# A nanobody against a Bacillota ferritin family protein

The chemical problem at this site is a helical surface on which tyrosine, methionine and leucine side chains lie among acids and lysines. A binder has to cover the nonpolar parts without stranding the neighboring charges. The target is a ferritin family protein from Bacillota, possibly a single domain of it, and the binder is a 119-residue nanobody.

Target sequence: MKSLEYAIQMERDGEKYYLEQAELYKGTHLAQVFRMLARDEQEHARILERHKGKLEYSLEEGQAYPAFQSVFQNLAAFEVEIKSIPEHLDVYEQALKMEEASIKLYQEMLAEAENEGARRLFTFLVEQERQHQEVFAQVVEHLRKAEQWVESAEFGRREEY

Starting nanobody: QVQLQESGGGLVQSGGSLRLSCAASRNDIFILEVGWYRQAPGNQRELVASISLLGSAKYVDSVKGRFTISRDIAENTVYLQMNSLNPEDTAVYYCKGELVAGWRIDDYWGKGTQVTVSS

Folding the sequences together gives this model.
Amino acid sequence: MKSLEYAIQMERDGEKYYLEQAELYKGTHLAQVFRMLARDEQEHARILERHKGKLEYSLEEGQAYPAFQSVFQNLAAFEVEIKSIPEHLDVYEQALKMEEASIKLYQEMLAEAENEGARRLFTFLVEQERQHQEVFAQVVEHLRKAEQWVESAEFGRREEY
Amino acid sequence: QVQLQESGGGLVQSGGSLRLSCAASRNDIFILEVGWYRQAPGNQRELVASISLLGSAKYVDSVKGRFTISRDIAENTVYLQMNSLNPEDTAVYYCKGELVAGWRIDDYWGKGTQVTVSS
Repeated sequence: MKSLEYAIQMERDGEKYYLEQAELYKGTHLAQVFRMLARDEQEHARILERHKGKLEYSLEEGQAYPAFQSVFQNLAAFEVEIKSIPEHLDVYEQALKMEEASIKLYQEMLAEAENEGARRLFTFLVEQERQHQEVFAQVVEHLRKAEQWVESAEFGRREEY
Repeated sequence: QVQLQESGGGLVQSGGSLRLSCAASRNDIFILEVGWYRQAPGNQRELVASISLLGSAKYVDSVKGRFTISRDIAENTVYLQMNSLNPEDTAVYYCKGELVAGWRIDDYWGKGTQVTVSS
């Protein structure tokens, strides 16, 4: 499997996964973040396909991170939603790992790029996947803090907090 | 069920060669990074060589120039060519892979294959 073909398939698998999560949790703000992630992954697959075919394409900023920031500002409602997913920490940690793997892949492809068009494409994709990574990094960090708080309350019993 | 399977171990005389293989049990998974590790009796398991999805290889100093790691993405298989073997290379060799299945990434270990180098 060529590196471009692998990257395209990885993006399509990501799109499928995020759409499945969005459907599983439909009716929530989190589901909309998953839909925007899926849309970003679909666009990445599209521009990679056009790059492979030597067709024209434009590089437009993704929408998942802005959608996440909007939802994340309402911490109380967001916290309830992210905790509603079964095995919630594992799900988000796995997504984080996958976005980190995407960054590594595109960094390797950038290092091997032979022309300015390829360098622009892979520079762009590295930055886009870093935004996706940041979504899940913040979710995971927030959930870990919440678990520490619960453990403290259970362990020491704190009336005033 | 995802599994990694090593093969190619055995008994060889000093100065000889062996080629180890590590293959995934399913064709619908992607192997990202693969490392070969070895463990001699009484020692900790140690990294020997690793290879990325795109073929970037790394080696520890003790095997550099003698061992070559390579991969065949289409066959989902990673190889370790071991040349100029000496008795200090005697160990159980394990492959460890970062595997992606169903948009999940986890590390998997093989069962190991014995390499014995006689003087």

All structures and outcomes here are computed, with each mutation's effect inferred from a predicted interface and none measured. Numbering runs sequentially along each chain and follows no antibody scheme. Mutations are always in the nanobody, and each mutant is built on and compared with the incumbent, the best design so far.

## 1. Phe30 to Tyr, Val100 to Leu

Phe30 in CDR1 rests against target Tyr6 and Gln9, and Val100 in CDR3 against target Met98. The calculation strongly disfavors this mutant. It finds no reliable binding arrangement. Both side chains grow, so crowding at either site is possible.

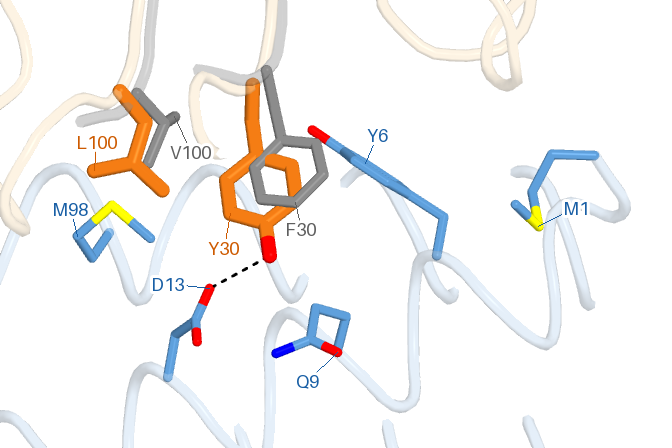
Phe30 to Tyr and Val100 to Leu near target Tyr6, Gln9 and Met98, with old side chains gray, new ones orange and target residues blue. The close-ups each come from a single predicted structure, whose polar contacts are dashed; a bond that most other predictions lack is treated as absent in the text.

## 2. Leu53 to Val, Ser56 to Lys

In CDR2, Leu53 lies against target Tyr6, while Ser56 has no lasting contact. The mutant outperforms in silico and becomes the incumbent.

Val53 touches both Tyr6 and Leu105 of the target, while Lys56 finds no steady partner. Nanobody Phe30 reaches target Met10, and the nanobody's Ile31 backbone hydrogen-bonds to Tyr6. Nanobody Glu98 loses its salt bridge to target Lys104, and nanobody Trp103 leaves target Tyr18. The compact valine may seat the loops differently, though the added positive charge could also contribute.

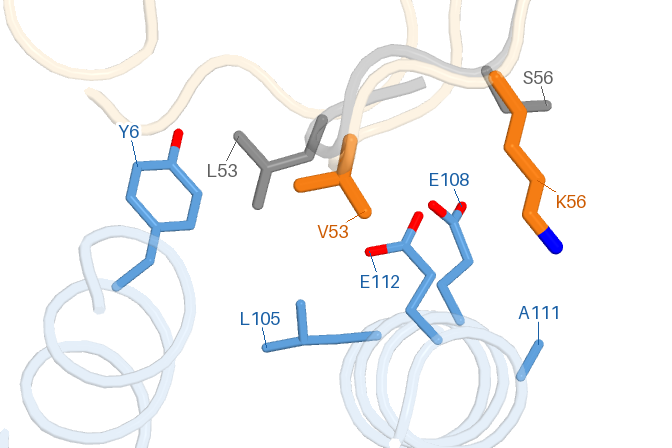
Leu53 to Val and Ser56 to Lys near target Tyr6, Leu105, Glu108 and Glu112.

## 3. Leu54 to Val, Arg104 to Glu

Leu54 in CDR2 covers target Leu105, Glu108 and Met109, with a backbone hydrogen bond to Glu108. Arg104 in CDR3 forms a salt bridge with target Asp90 and leans on Gln94. This pair underperforms badly in silico. No dependable pose emerges, plausibly because glutamate would repel Asp90 and valine has less reach than leucine.

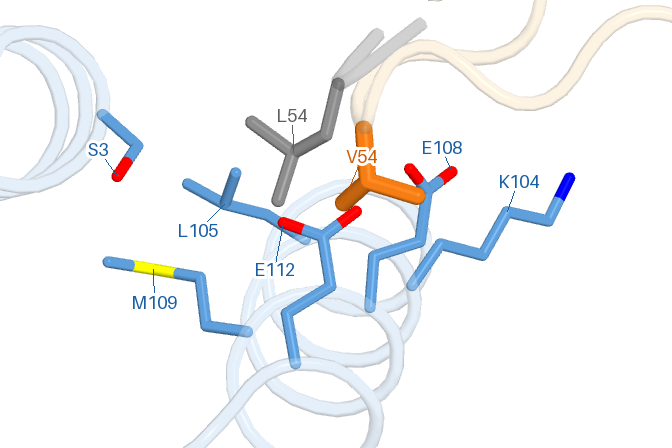
Leu54 to Val, overlaid on the incumbent's pose, near target Leu105, Glu108 and Met109.

## 4. Phe30 to Ile, Ser52 to Gly

Phe30 now spans target Tyr6, Gln9, Met10 and Asp13, and Ser52 in CDR2 hydrogen-bonds to target Glu108. The mutant is disfavored by the calculation. Ile30 keeps only Tyr6 and Met10, Gly52 has no hydroxyl to offer, and nanobody Leu54 loses its own hydrogen bond to Glu108. These losses seem to outweigh new contacts with target Lys2 and Tyr18.

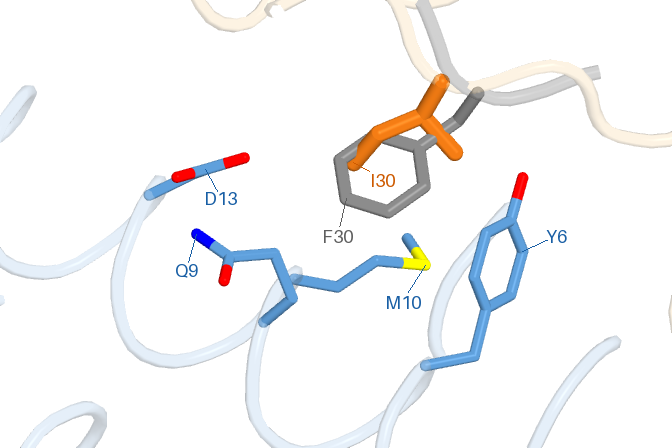
Phe30 to Ile near target Tyr6, Gln9, Met10 and Asp13.

## 5. Trp103 to Phe, Asp106 to Tyr

Trp103 in CDR3 lies across target Met10, Asp13, Gly14, Tyr17 and Met98, whereas Asp106 only grazes target Gln94. In silico, the mutant underperforms. Phe103 trades Met10 for Tyr18, Tyr106 finds no partner, and nanobody Ile31 loses its hydrogen bond. The smaller ring may fill the patch less completely.

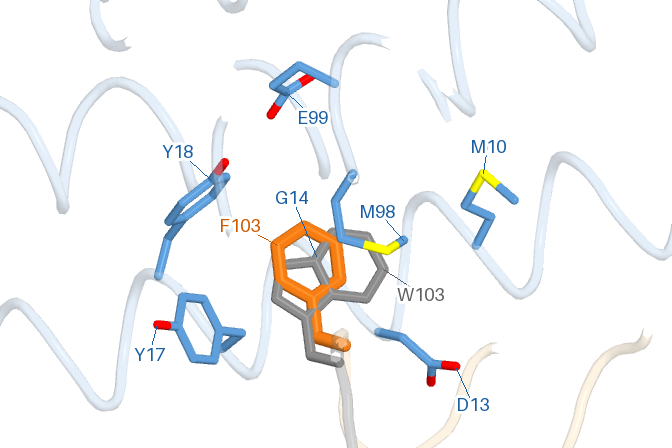
Trp103 to Phe near target Met10, Gly14, Tyr17, Tyr18 and Met98.

## 6. Phe30 to Leu, Gly55 to Asp

Phe30 covers the target stretch from Tyr6 to Asp13, and Gly55 in CDR2 brushes target Glu108. The calculation disfavors the pair heavily. The nanobody's placement becomes uncertain, perhaps because Asp55 brings one carboxylate close to another, or because leucine covers less than the ring.

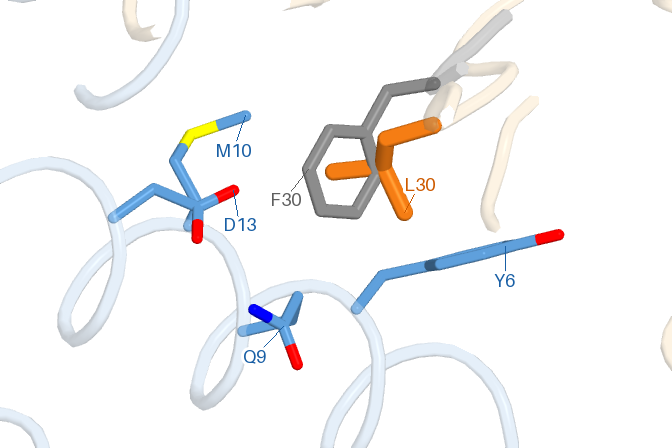
Phe30 to Leu near target Tyr6, Gln9, Met10 and Asp13.

## 7. Phe30 to Glu, Lys56 to Val

Phe30 has target Asp13 among its neighbors, while Lys56 makes no steady contact. This mutant underperforms by a wide margin. The model cannot settle on a complex. Both mutations make the nanobody more negative, which probably suits this acidic surface poorly.

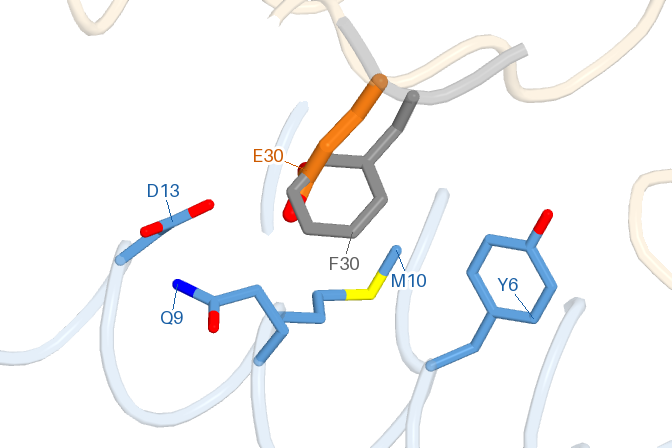
Phe30 to Glu near target Tyr6, Gln9, Met10 and Asp13.

## 8. Phe30 to Arg, Leu32 to Gly

Phe30 still touches target Tyr6, Gln9, Met10 and Asp13, and nearby Leu32 just reaches target Ala101. The calculation favors the mutant, and both mutations pass into the new incumbent.

Arg30 lies along Tyr6 and forms a salt bridge with Asp13, while Gly32 skims Tyr6. Nanobody Glu33 and Glu98 both pair with target Lys104, and nanobody Trp103 hydrogen-bonds to target Tyr18. The backbone hydrogen bonds from nanobody Ile31 and Leu54 disappear, as does Leu54's contact with target Leu105. Arginine plausibly offers both packing and a matching charge, and glycine may let CDR1 settle.

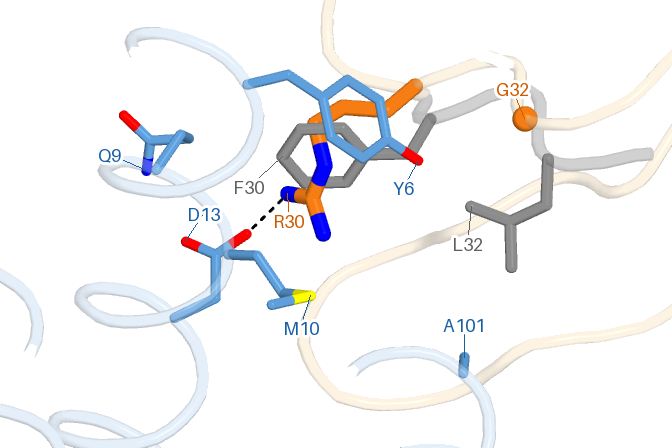
Phe30 to Arg and Leu32 to Gly near target Tyr6, Asp13 and Ala101.

## 9. Arg30 to Glu, Leu54 to Thr

Arg30 engages target Tyr6 and Asp13, and Leu54 sits against target Ser3, Glu108 and Met109. The mutant is sharply disfavored by the calculation. Glu30 keeps Tyr6 but forfeits the salt bridge. Thr54 stays on Glu108 and hydrogen-bonds to target Glu112, which apparently cannot offset the reversed charge and reduced packing.

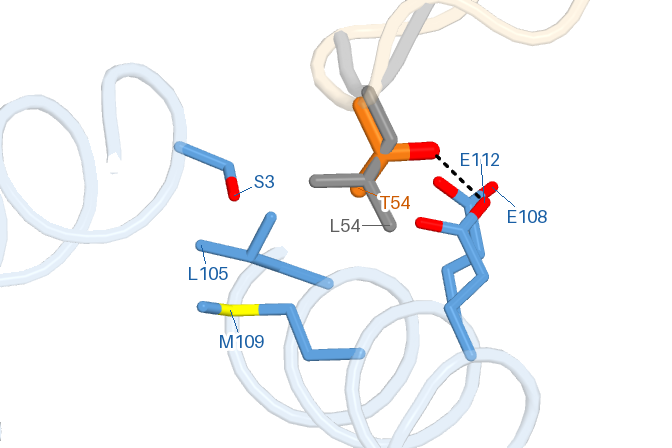
Leu54 to Thr near target Ser3, Glu108, Met109 and Glu112.

## 10. Arg30 to Glu, Gly32 to Ser

Arg30 pairs with target Asp13 and rests on Tyr6, which Gly32 only skims. In silico, this mutant underperforms severely. Glu30 has no steady contact, Ser32 adds nothing, and nanobody Glu98 lets go of target Lys104. All three mutants with Glu30 fare very poorly, pointing to repulsion from Asp13, although each carries a second mutation.

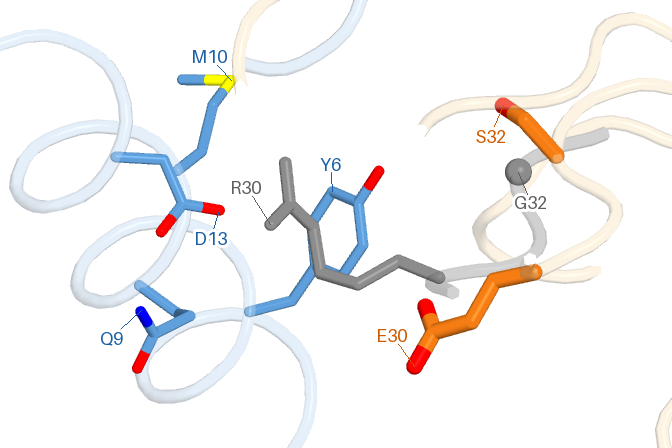
Arg30 to Glu and Gly32 to Ser near target Tyr6 and Asp13.

## 11. Val34 to Ala, Leu54 to Ile

Val34 in CDR1 has no regular target contact, and Leu54 touches target Ser3, Glu108 and Met109. Favored by the calculation, this mutant takes over as the incumbent.

Ile54 exchanges Met109 for Glu112, and Ala34 stays clear of the target. Nanobody Arg30 adds target Gln9. Nanobody Glu33 presses on target Lys104 but nears the like charge of target Glu108, and nanobody Glu98 loses its salt bridge. These mixed changes do not clearly explain the gain.

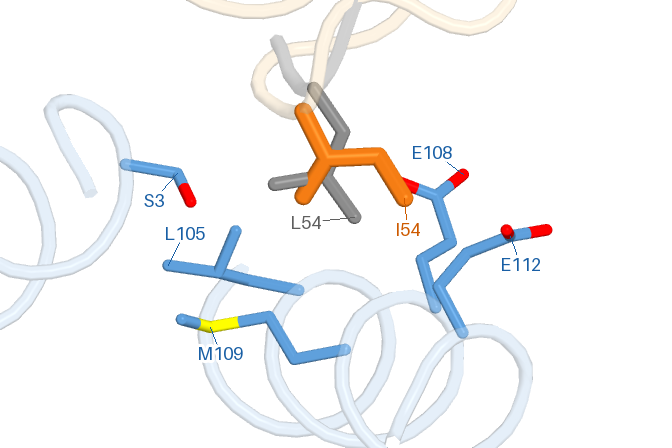
Leu54 to Ile near target Ser3, Glu108, Met109 and Glu112.

## 12. Ser52 to Thr, Trp103 to Gly

Ser52 now only brushes target Glu108. Trp103 covers target Met10, Asp13, Gly14, Tyr17, Tyr18 and Met98, hydrogen-bonding to Tyr18. The mutant underperforms the incumbent in silico. Thr52 gains packing on Glu108, but Gly103 leaves its patch almost bare and nanobody Ile54 slips off target Ser3. Losing the indole is the likeliest cost.

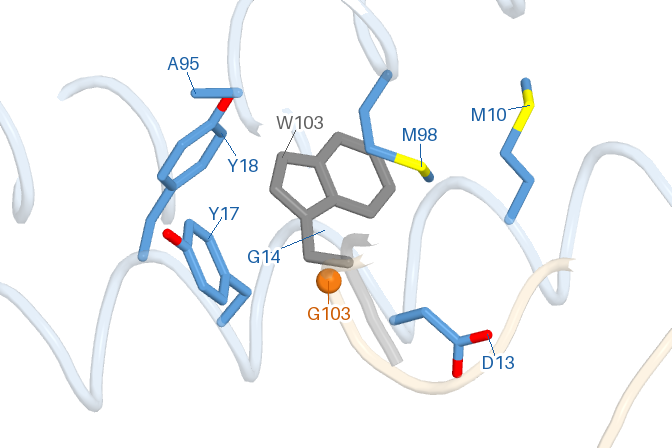
Trp103 to Gly near target Met10, Gly14, Tyr17, Tyr18 and Met98.

## 13. Gly32 to Leu, Ile54 to Leu

Both mutations restore starting residues, where Gly32 skims target Tyr6 and Ile54 contacts target Ser3, Glu108 and Glu112. The calculation disfavors the reversion. Leu32 meets Tyr6, Leu54 trades Glu112 for target Leu105 and Met109, and nanobody Ser52 hydrogen-bonds to Glu108. However, nanobody Val53 leaves Leu105 and nanobody Glu33 stops packing against target Lys104. The leucines may displace their neighbors.

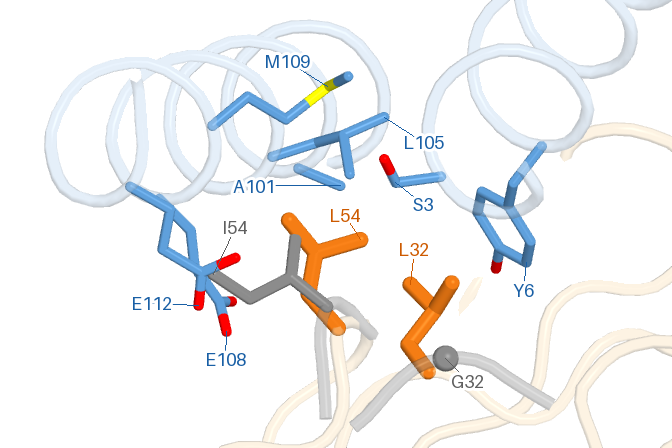
Gly32 to Leu and Ile54 to Leu near target Tyr6, Leu105, Glu108 and Met109.

## 14. Val53 to Ser, Gly102 to His

Val53 bridges target Tyr6 and Leu105, and Gly102 in CDR3 lightly touches target Asp13. The pair is disfavored by the calculation. His102 reaches target Tyr17, but Ser53 keeps only Tyr6. A small polar group is probably a poor match between these hydrophobic residues.

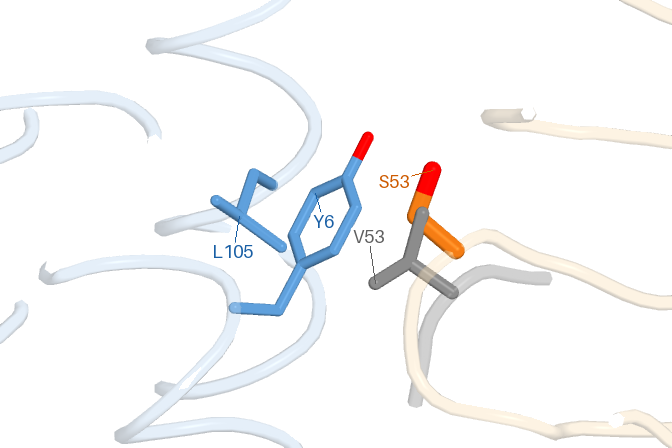
Val53 to Ser near target Tyr6 and Leu105.

## 15. Arg30 to His, Val53 to Trp

Arg30 touches target Tyr6 and Gln9 and pairs with Asp13, while Val53 meets Tyr6 and target Leu105. This mutant greatly underperforms in silico. His30 retains only Tyr6, and Trp53 swaps Leu105 for target Ala101. Histidine, shorter and mostly neutral, makes no salt bridge, and the indole may be too bulky here.

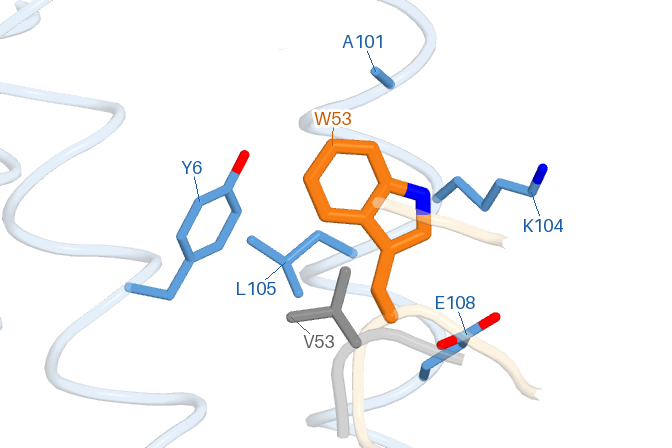
Val53 to Trp near target Tyr6, Ala101 and Leu105.

## 16. Val53 to Leu, Arg104 to Asp

Val53 sits between target Tyr6 and Leu105, and Arg104 engages target Asp90 and Gln94. The calculation strongly disfavors the combination. It yields no trustworthy pose. Since the starting design accommodates Leu53, the acid facing Asp90 is the stronger suspect.

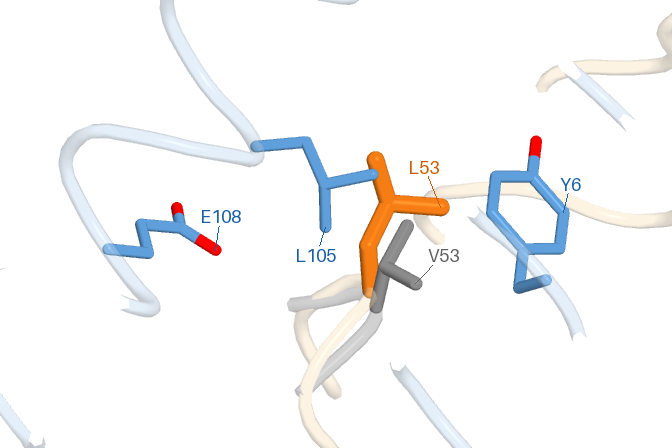
Val53 to Leu near target Tyr6, Leu105 and Glu108.

## 17. Val53 to Phe, Arg104 to Thr

Val53 again starts against target Tyr6 and Leu105, and Arg104 against target Asp90 and Gln94. The mutant underperforms markedly in silico. Phe53 keeps both of valine's partners, but Thr104 only grazes Gln94 and target Met98. Polar contacts regained at target Lys104 and Glu108 do not compensate, which suggests that the Asp90 salt bridge matters.

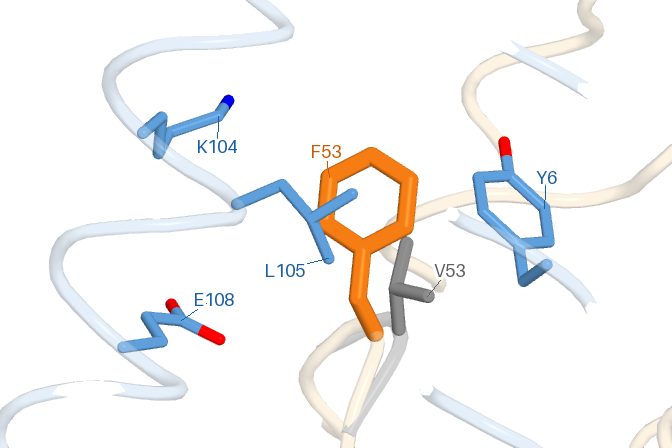
Val53 to Phe near target Tyr6, Lys104, Leu105 and Glu108.

## 18. Ile105 to Pro, Asp106 to Glu

In CDR3, Ile105 rests on target Lys97 and Met98 and makes a backbone hydrogen bond to target Gln94. Asp106 now pairs with Lys97. The mutant is heavily disfavored by the calculation. Pro105 keeps only Met98, and Glu106 loses the salt bridge despite retaining the charge. Proline lacks an amide hydrogen and restricts the backbone, so it may also pull its neighbor out of place.

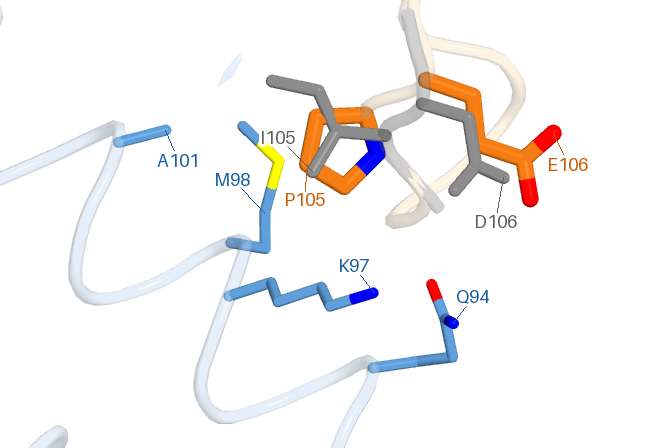
Ile105 to Pro and Asp106 to Glu near target Gln94, Lys97 and Met98.

## What this target wants from a binder

The overall best is mutant 11, which the calculation favors far above the start and models with a confident interface. It carries Arg30, Gly32, Ala34, Val53, Ile54 and Lys56.

Final nanobody: QVQLQESGGGLVQSGGSLRLSCAASRNDIRIGEAGWYRQAPGNQRELVASISVIGKAKYVDSVKGRFTISRDIAENTVYLQMNSLNPEDTAVYYCKGELVAGWRIDDYWGKGTQVTVSS

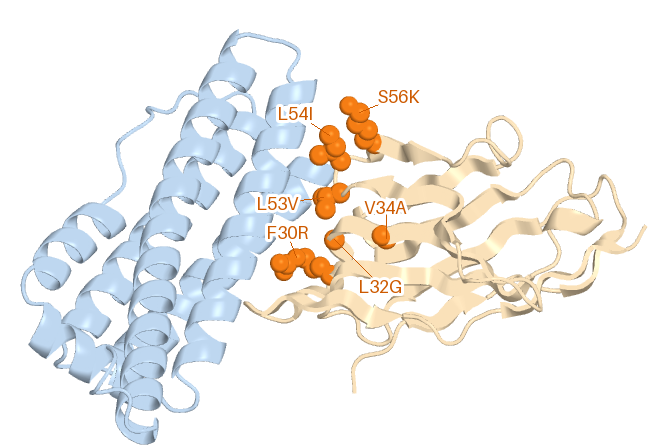
The final complex, with the target pale blue, the nanobody pale orange and side chains that differ from the start as orange spheres.

Because mutations come in pairs, individual preferences remain inferences. The predictions favor long, positive side chains at the target's acids: nanobody Arg30 at Asp13 and Arg104 at Asp90. In the final model, nanobody Lys56 also pairs with target Glu112, while nanobody Glu33 and Asp106 meet target Lys104 and Lys97.

For packing, they favor compact, branched hydrophobes in CDR2, with Val53 between target Tyr6 and Leu105 and Ile54 beside target Glu108, accompanied by glycine at nanobody position 32. In CDR3, they favor the broad Trp103 ring over the target patch of Met10, Gly14, Tyr17 and Tyr18. Nanobody Val100 and Ile105 cover target Met98, and the Ile105 backbone bonds to target Gln94.

On the nanobody, the predictions argue most consistently against acids at 30 and 104. They also caution against an acid at 55, polar or bulky residues at 53, shorter side chains at 54, a smaller residue at 103 and proline at 105.